Mutating an antibody Fv against the bacterial UPF0235 protein A2V45_07930

The starting design was an antibody Fv whose heavy and light variable domains both rested against the target, the bacterial UPF0235 protein A2V45_07930. Every structure and outcome described here came from a model's prediction, not from an experiment.

Target: MKGEGEARKKLLTVRVHPGSRKAKVEKLGEGEYRVHVLAPPEKGEANREVVAALADHFGLPPSRLRIVRGERSRIKLVALEPRG

Starting design: VH: EVQLQQSGPELEKPGASVKISCMASGYPVTDLSSNWVKQSNGKSLEWIGNINTELGFERYNQKFKDKATLTVDKSSSTAYMQLKSLTSEDSAVYYCARIIRAGLDYENKMYWGQGTSVTVSS VL: DIVMTQSPATLSVTPGDRVSLSCRASQSVGSFVHWYQQKSHESPRLLIKYGFENDIPSRFSGSGSGSDFTLSINSVEPEDVGVYYCQNKYSDVYTFGSGTKLEIK

Predicted complex (target, then binder):
Amino acid sequence: MKGEGEARKKLLTVRVHPGSRKAKVEKLGEGEYRVHVLAPPEKGEANREVVAALADHFGLPPSRLRIVRGERSRIKLVALEPRG
Amino acid sequence: EVQLQQSGPELEKPGASVKISCMASGYPVTDLSSNWVKQSNGKSLEWIGNINTELGFERYNQKFKDKATLTVDKSSSTAYMQLKSLTSEDSAVYYCARIIRAGLDYENKMYWGQGTSVTVSS
Amino acid sequence: DIVMTQSPATLSVTPGDRVSLSCRASQSVGSFVHWYQQKSHESPRLLIKYGFENDIPSRFSGSGSGSDFTLSINSVEPEDVGVYYCQNKYSDVYTFGSGTKLEIK
């Protein structure tokens, strides 16, 4: 991976907790996070909040994060590409 | 409360290198990422890059890729930026801006160091 | 790189005025813009994170999405003197605007 110069993707399991006025990210274990957002998890607003919160947490631009599964679910699978 | 303390002012000759430190202190913290920013002529701000401690990678503004090297020492909660091959164009104030979780709240906060002045004699 | 264009360059006001500071991105950045305040001889301070206030006086607010963003101060106070910067947080390079200097007449 490192010797090839290509970024590697990482997949995160994200558990969405609605009803929070401030975005928060809690690490639950390796590759598993709880993200607190205001909007219900089945709404598009929640997905934007999740991406924003994780981008801030990892110091990545939002363009390097994608929800690949569970867009309308409390449990979302999020891909990130740290090196690009 | 978390505080960031940067190393003191640098006066250097062209061609030299300098390493700026940015130490976090205060209530126990989880250090998430460290950003570095250049301020030229007391106004123009440029993002240099950042380094993430959890995933262990750094990103650079392409403009600074061959100029700056970012590292962190987790045991001392200190971020570093080394500038090499200094020229008068590198004279500026350099800030660290760090994302840190402090206390029991899961909220991330951004803290800024006081700045480090680098002057390169022409 | 995304260019962030701020206007005006300097804004001279009287305490109590309502003011608006403009920031335009050369491409859409969604809502991923930060606003900073920098007072004389101080470090920048994050005011607005992605359009939301960040433990700041209630007279400050951020609005806009896509490519046009506004920082509003609904009643300027003397301590608000300083330079205000917007920053793109969407792209791979987090570019800043050139700043708007706020001063009292």

Residues are numbered sequentially along each chain. Binder residues are marked heavy or light, and unmarked ones belong to the target.

Heavy CDR2 lay along the target's H57 to P61, hydrogen bonding to the backbone of F58 and G59, while heavy CDR3 reached K22 to E26. The light chain covered A52 and P61 to S63 and formed salt bridges with D56 and R64. This design was the first baseline, the best so far, from which each mutant was made and against which it was judged.

Versus the baseline, the heavy Y106N mutant was predicted to be an equally good binder. The CDR3 tyrosine had lain against K24 and E26 on a target strand, which the shorter asparagine only grazed. The ring's packing apparently contributed little, and the baseline stood.

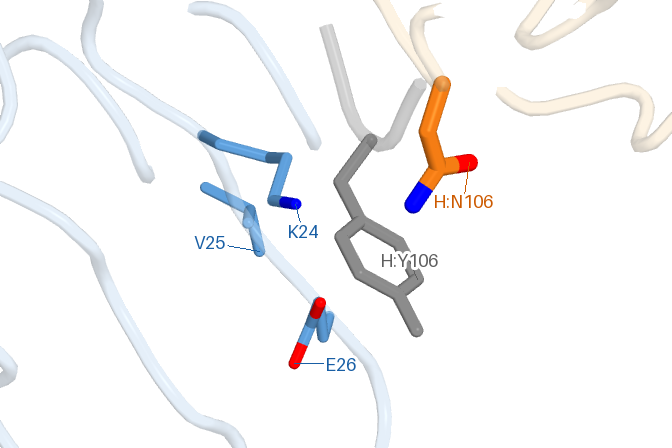
Heavy Y106N beside K24, V25 and E26, with the old side chain gray, the new one orange and target residues blue. These views use one predicted model apiece and draw its polar contacts as dashes; a bond that most other predictions lack is treated as absent in the text.

With heavy Y106G, light K89R and light D92S together, modelled binding became neither tighter nor weaker. Glycine gave up the strand contacts, arginine skirted P61 and P62 as lysine had, and serine lost the salt bridge from light CDR3 to R64. These losses seemed tolerable in combination, but the mutations were not kept.

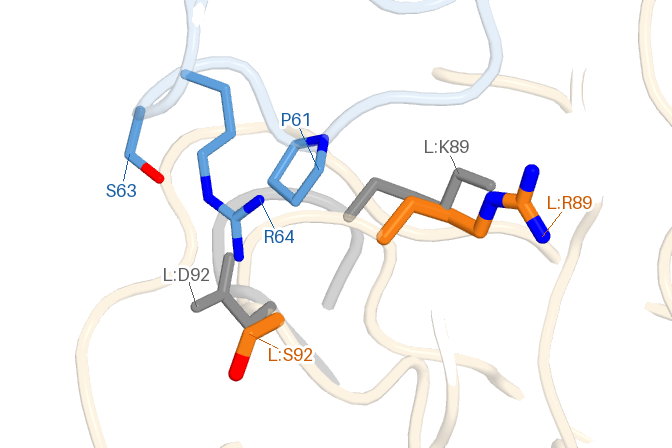
Light D92S and light K89R near P61, S63 and R64.

With heavy L55M introduced, predicted affinity held steady. Methionine preserved this CDR2 position's contact with F58 and extended to K10, but neighbouring heavy N52 and heavy E54 lost packing. Gains and losses may have cancelled, and leucine stayed.

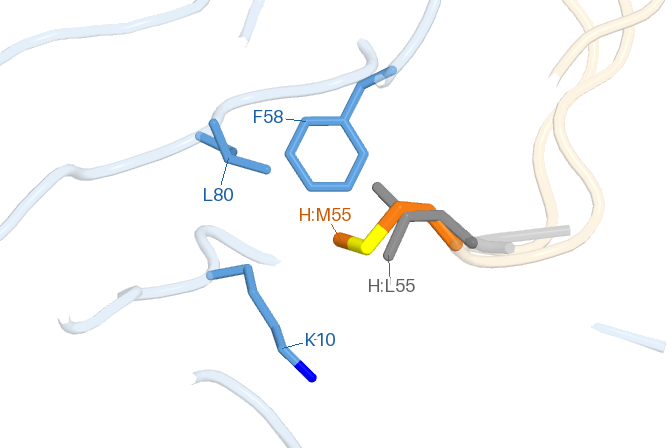
Heavy L55M among K10, F58 and L80.

The prediction for heavy N50S, heavy Y106E and light S91R placed this mutant below the baseline. Serine lost the asparagine's hydrogen bond to the G59 backbone, glutamate left K24 and E26, and arginine merely brushed P61 and S63. Since heavy Y106 had already seemed dispensable, the missing backbone bond or the new charges were likelier causes, though none was tested alone.

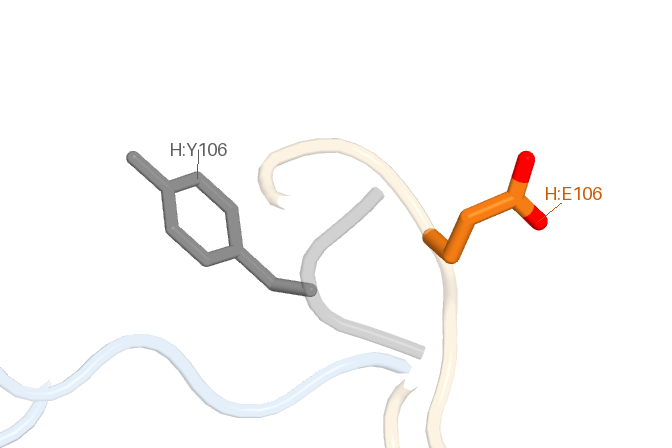
Heavy Y106E, with the old binder laid onto the new pose and no target residue near enough to draw.

The light F32I mutant was expected to bind about as well as the baseline and was set aside. Isoleucine in this CDR1 position covered A52 and P62 just as phenylalanine had, suggesting that this nonpolar patch did not require an aromatic partner.

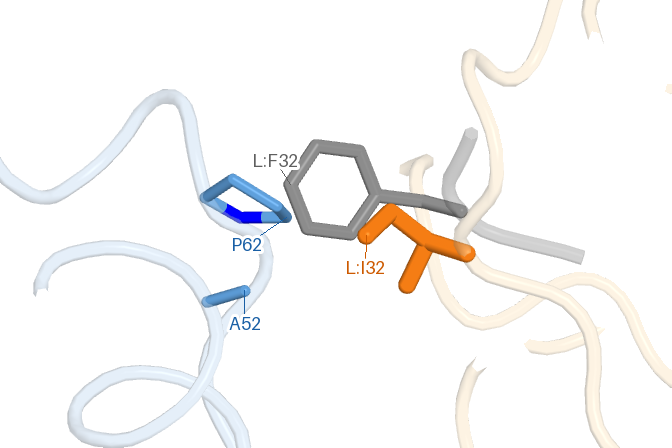
Light F32I against A52 and P62.

Once heavy R59N, heavy R101W and light D92Y were introduced, the Fv became a weaker binder in the model. The arginines' hydrogen bonds to the backbone of G59 and V25 vanished, as did the R64 salt bridge. The new tyrosine bonded to the G59 backbone and leaned on P61 and R64, apparently without compensating. Earlier mutants had shed the V25 bond or the salt bridge harmlessly, which made heavy R59N a suspect, though an unproven one.

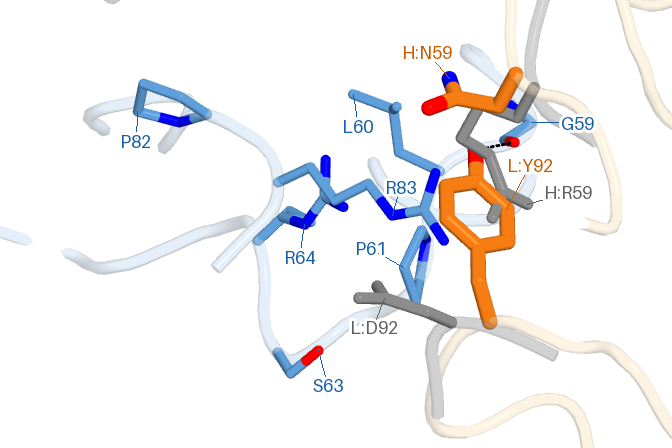
Light D92Y and heavy R59N near G59, P61, R64 and R83.

Heavy E54D left the computed affinity essentially unchanged. Although shorter, aspartate retained the salt bridge to K27 and the hydrogen bonds to Y33 and H57. The carboxylate thus seemed more important than its reach, and the baseline kept glutamate.

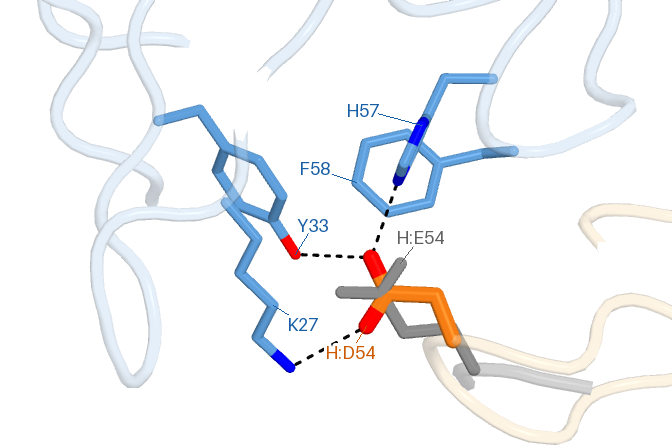
Heavy E54D among K27, Y33, H57 and F58.

Modelling put heavy N108D level with the baseline. The CDR3 asparagine had hovered near D56 and H57, whereas aspartate hydrogen bonded to H57. An added negative charge near D56 may have offset that bond, and the mutation was not adopted.

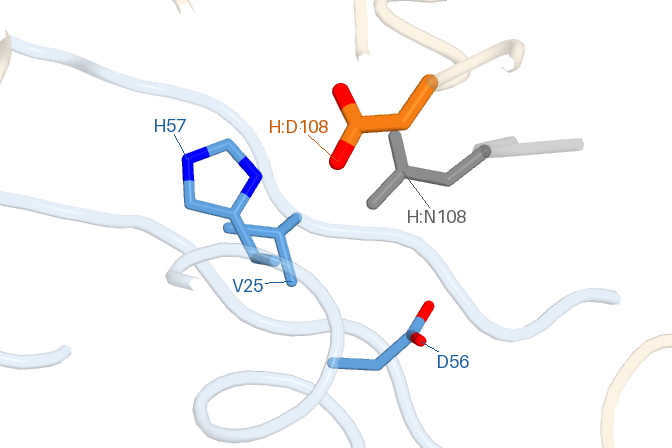
Heavy N108D near V25, D56 and H57.

Versus the baseline, light Y90F was predicted to be the stronger binder, and it became the new baseline. Without its hydroxyl, the CDR3 ring traded contact with S63 for P62. Aromatic rings sit well against proline, which could explain the gain. Heavy N108 also bonded to H57 and light Y94 to the G59 backbone, but both bonds had appeared with light F32I without benefit.

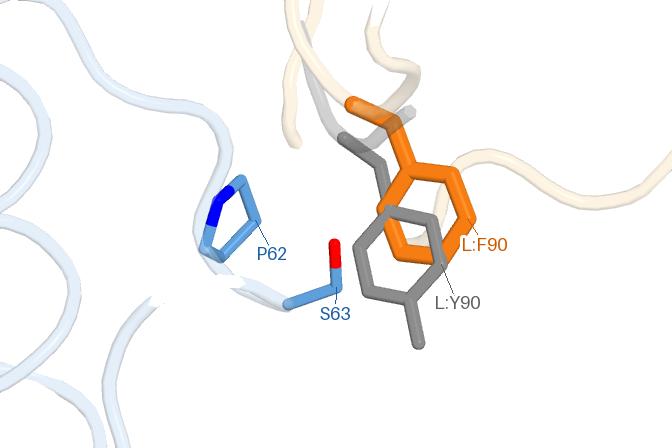
Light Y90F beside P62 and S63.

Adding heavy L55I, heavy F57L and heavy Y106S weakened the modelled binding, so they were discarded. Isoleucine lost a backbone hydrogen bond that heavy L55 made to K10 in this baseline, but packed against K10, F58 and L60. Heavy L57 still met L60 and P82, while serine let go of the strand. Leucine's smaller surface in place of a ring was one possible cause, but this mutant could not separate the mutations.

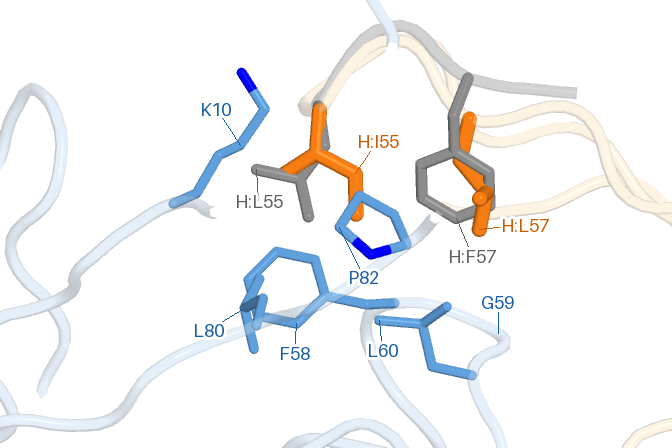
Heavy F57L and heavy L55I near K10, F58, L60, L80 and P82.

With heavy R59F introduced, predicted affinity fell. Phenylalanine packed against L60, P61, R64 and R83 but could not replace arginine's hydrogen bond to the G59 backbone. The pose shifted, and heavy N50 and light Y94 lost their bonds to G59 too. Extra packing appeared a poor exchange for this polar anchor, and arginine stayed.

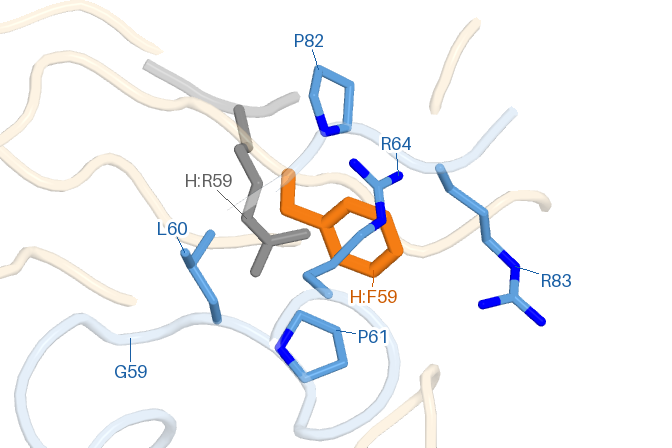
Heavy R59F near G59, L60, P61, R64 and R83.

The model placed the combination of heavy L55I, light F90Y and light D92E above the baseline, and all three were carried forward. The branched isoleucine gave up the backbone bond to K10 but nestled among K10, F58, L80 and P82. Glutamate maintained the R64 salt bridge, and the restored tyrosine stayed on P62, so that contact did not require phenylalanine. Fuller hydrophobic packing was a plausible reason, but heavy L55I had also appeared in a losing mutant, and no single mutation could take the credit.

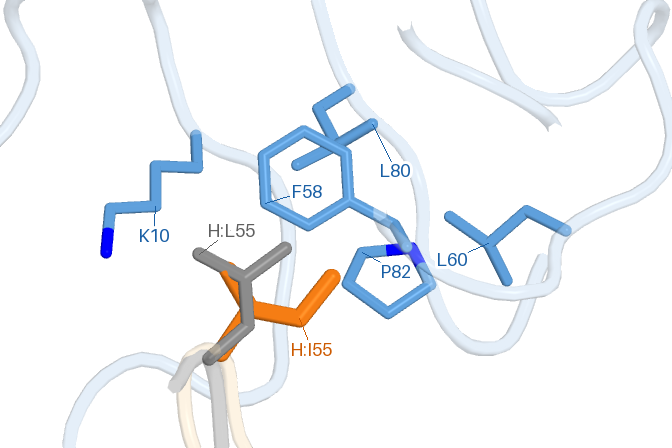
Heavy L55I among K10, F58, L60, L80 and P82.

Against this baseline, light F32Y was computed to be an equally good binder and was not retained. Tyrosine covered A52 and P62 like phenylalanine, and its hydroxyl found no target partner.

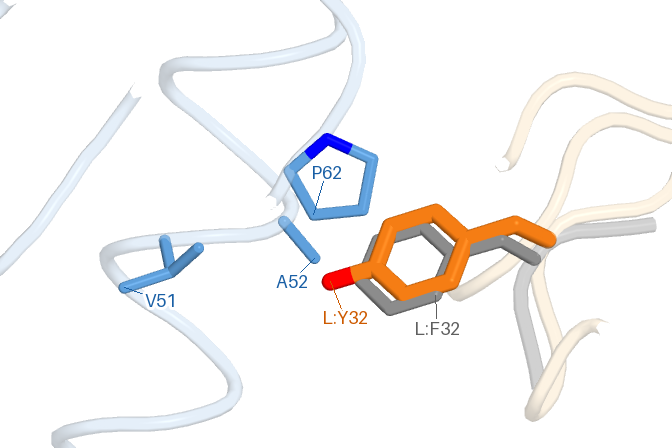
Light F32Y beside V51, A52 and P62.

Once heavy S33I was introduced, the Fv was predicted to bind more weakly. The small CDR1 serine had scarcely met F58 and G59. Isoleucine pressed against both, while heavy E54 lost its packing with F58 and light Y94 with P61. The added bulk may have crowded its neighbours, and serine was kept.

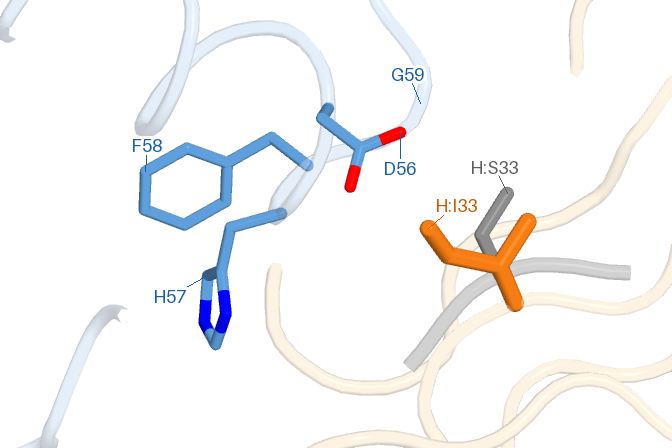
Heavy S33I near D56, H57, F58 and G59.

With heavy F57L, heavy Y106G and light F32Y, the expected affinity dropped. Leucine lost the ring's hold on L60 and P82, glycine left E26, and tyrosine remained on A52 and P62. The latter two mutations had been tolerated before, whereas both mutants containing heavy F57L fared worse, which implicated it without isolating it.

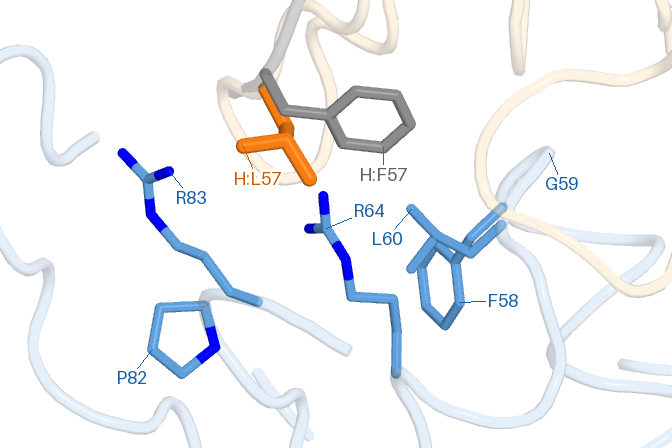
Heavy F57L near F58, L60, R64 and P82.

The best design overall was therefore the mutant made with heavy L55I, light F90Y and light D92E. Because light Y90 had been restored, it differed from the start only by heavy L55I and light D92E. It was predicted to bind better than the starting design, with moderate confidence in its modelled interface.

Final design: VH: EVQLQQSGPELEKPGASVKISCMASGYPVTDLSSNWVKQSNGKSLEWIGNINTEIGFERYNQKFKDKATLTVDKSSSTAYMQLKSLTSEDSAVYYCARIIRAGLDYENKMYWGQGTSVTVSS VL: DIVMTQSPATLSVTPGDRVSLSCRASQSVGSFVHWYQQKSHESPRLLIKYGFENDIPSRFSGSGSGSDFTLSINSVEPEDVGVYYCQNKYSEVYTFGSGTKLEIK

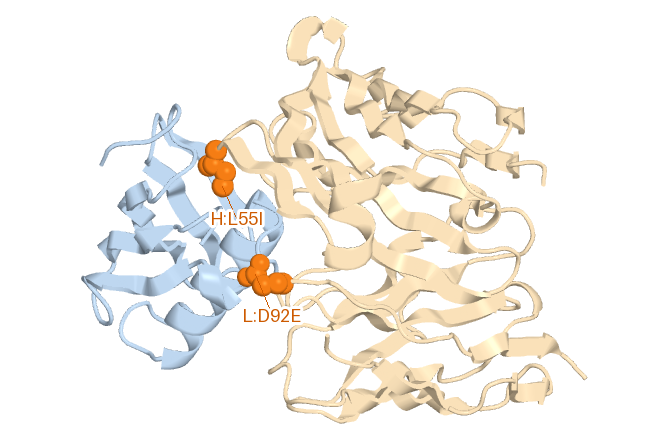
The final complex, with the target pale blue, the binder pale orange and side chains that differ from the start as orange spheres.

The predictions favored a binder that gripped the target backbone from F58 to L60 with hydrogen-bonding side chains at heavy N50, heavy N52, heavy R59 and light Y94. Beside that anchor, they favored an aliphatic residue at heavy 55 against F58, L80 and P82, and probably an aromatic ring at heavy 57. P62 was suited by a ring at light 90, with either an aliphatic or an aromatic residue at light 32. The best design also paired acids at heavy 54, heavy 107 and light 92 with K27, K22 and R64, and light K49 with D56, while heavy 106 seemed to matter little. The predictions argued against adding bulk at heavy 33, probably against shrinking heavy 57, and against trading the hydrogen bonds to G59 for more hydrophobic contact.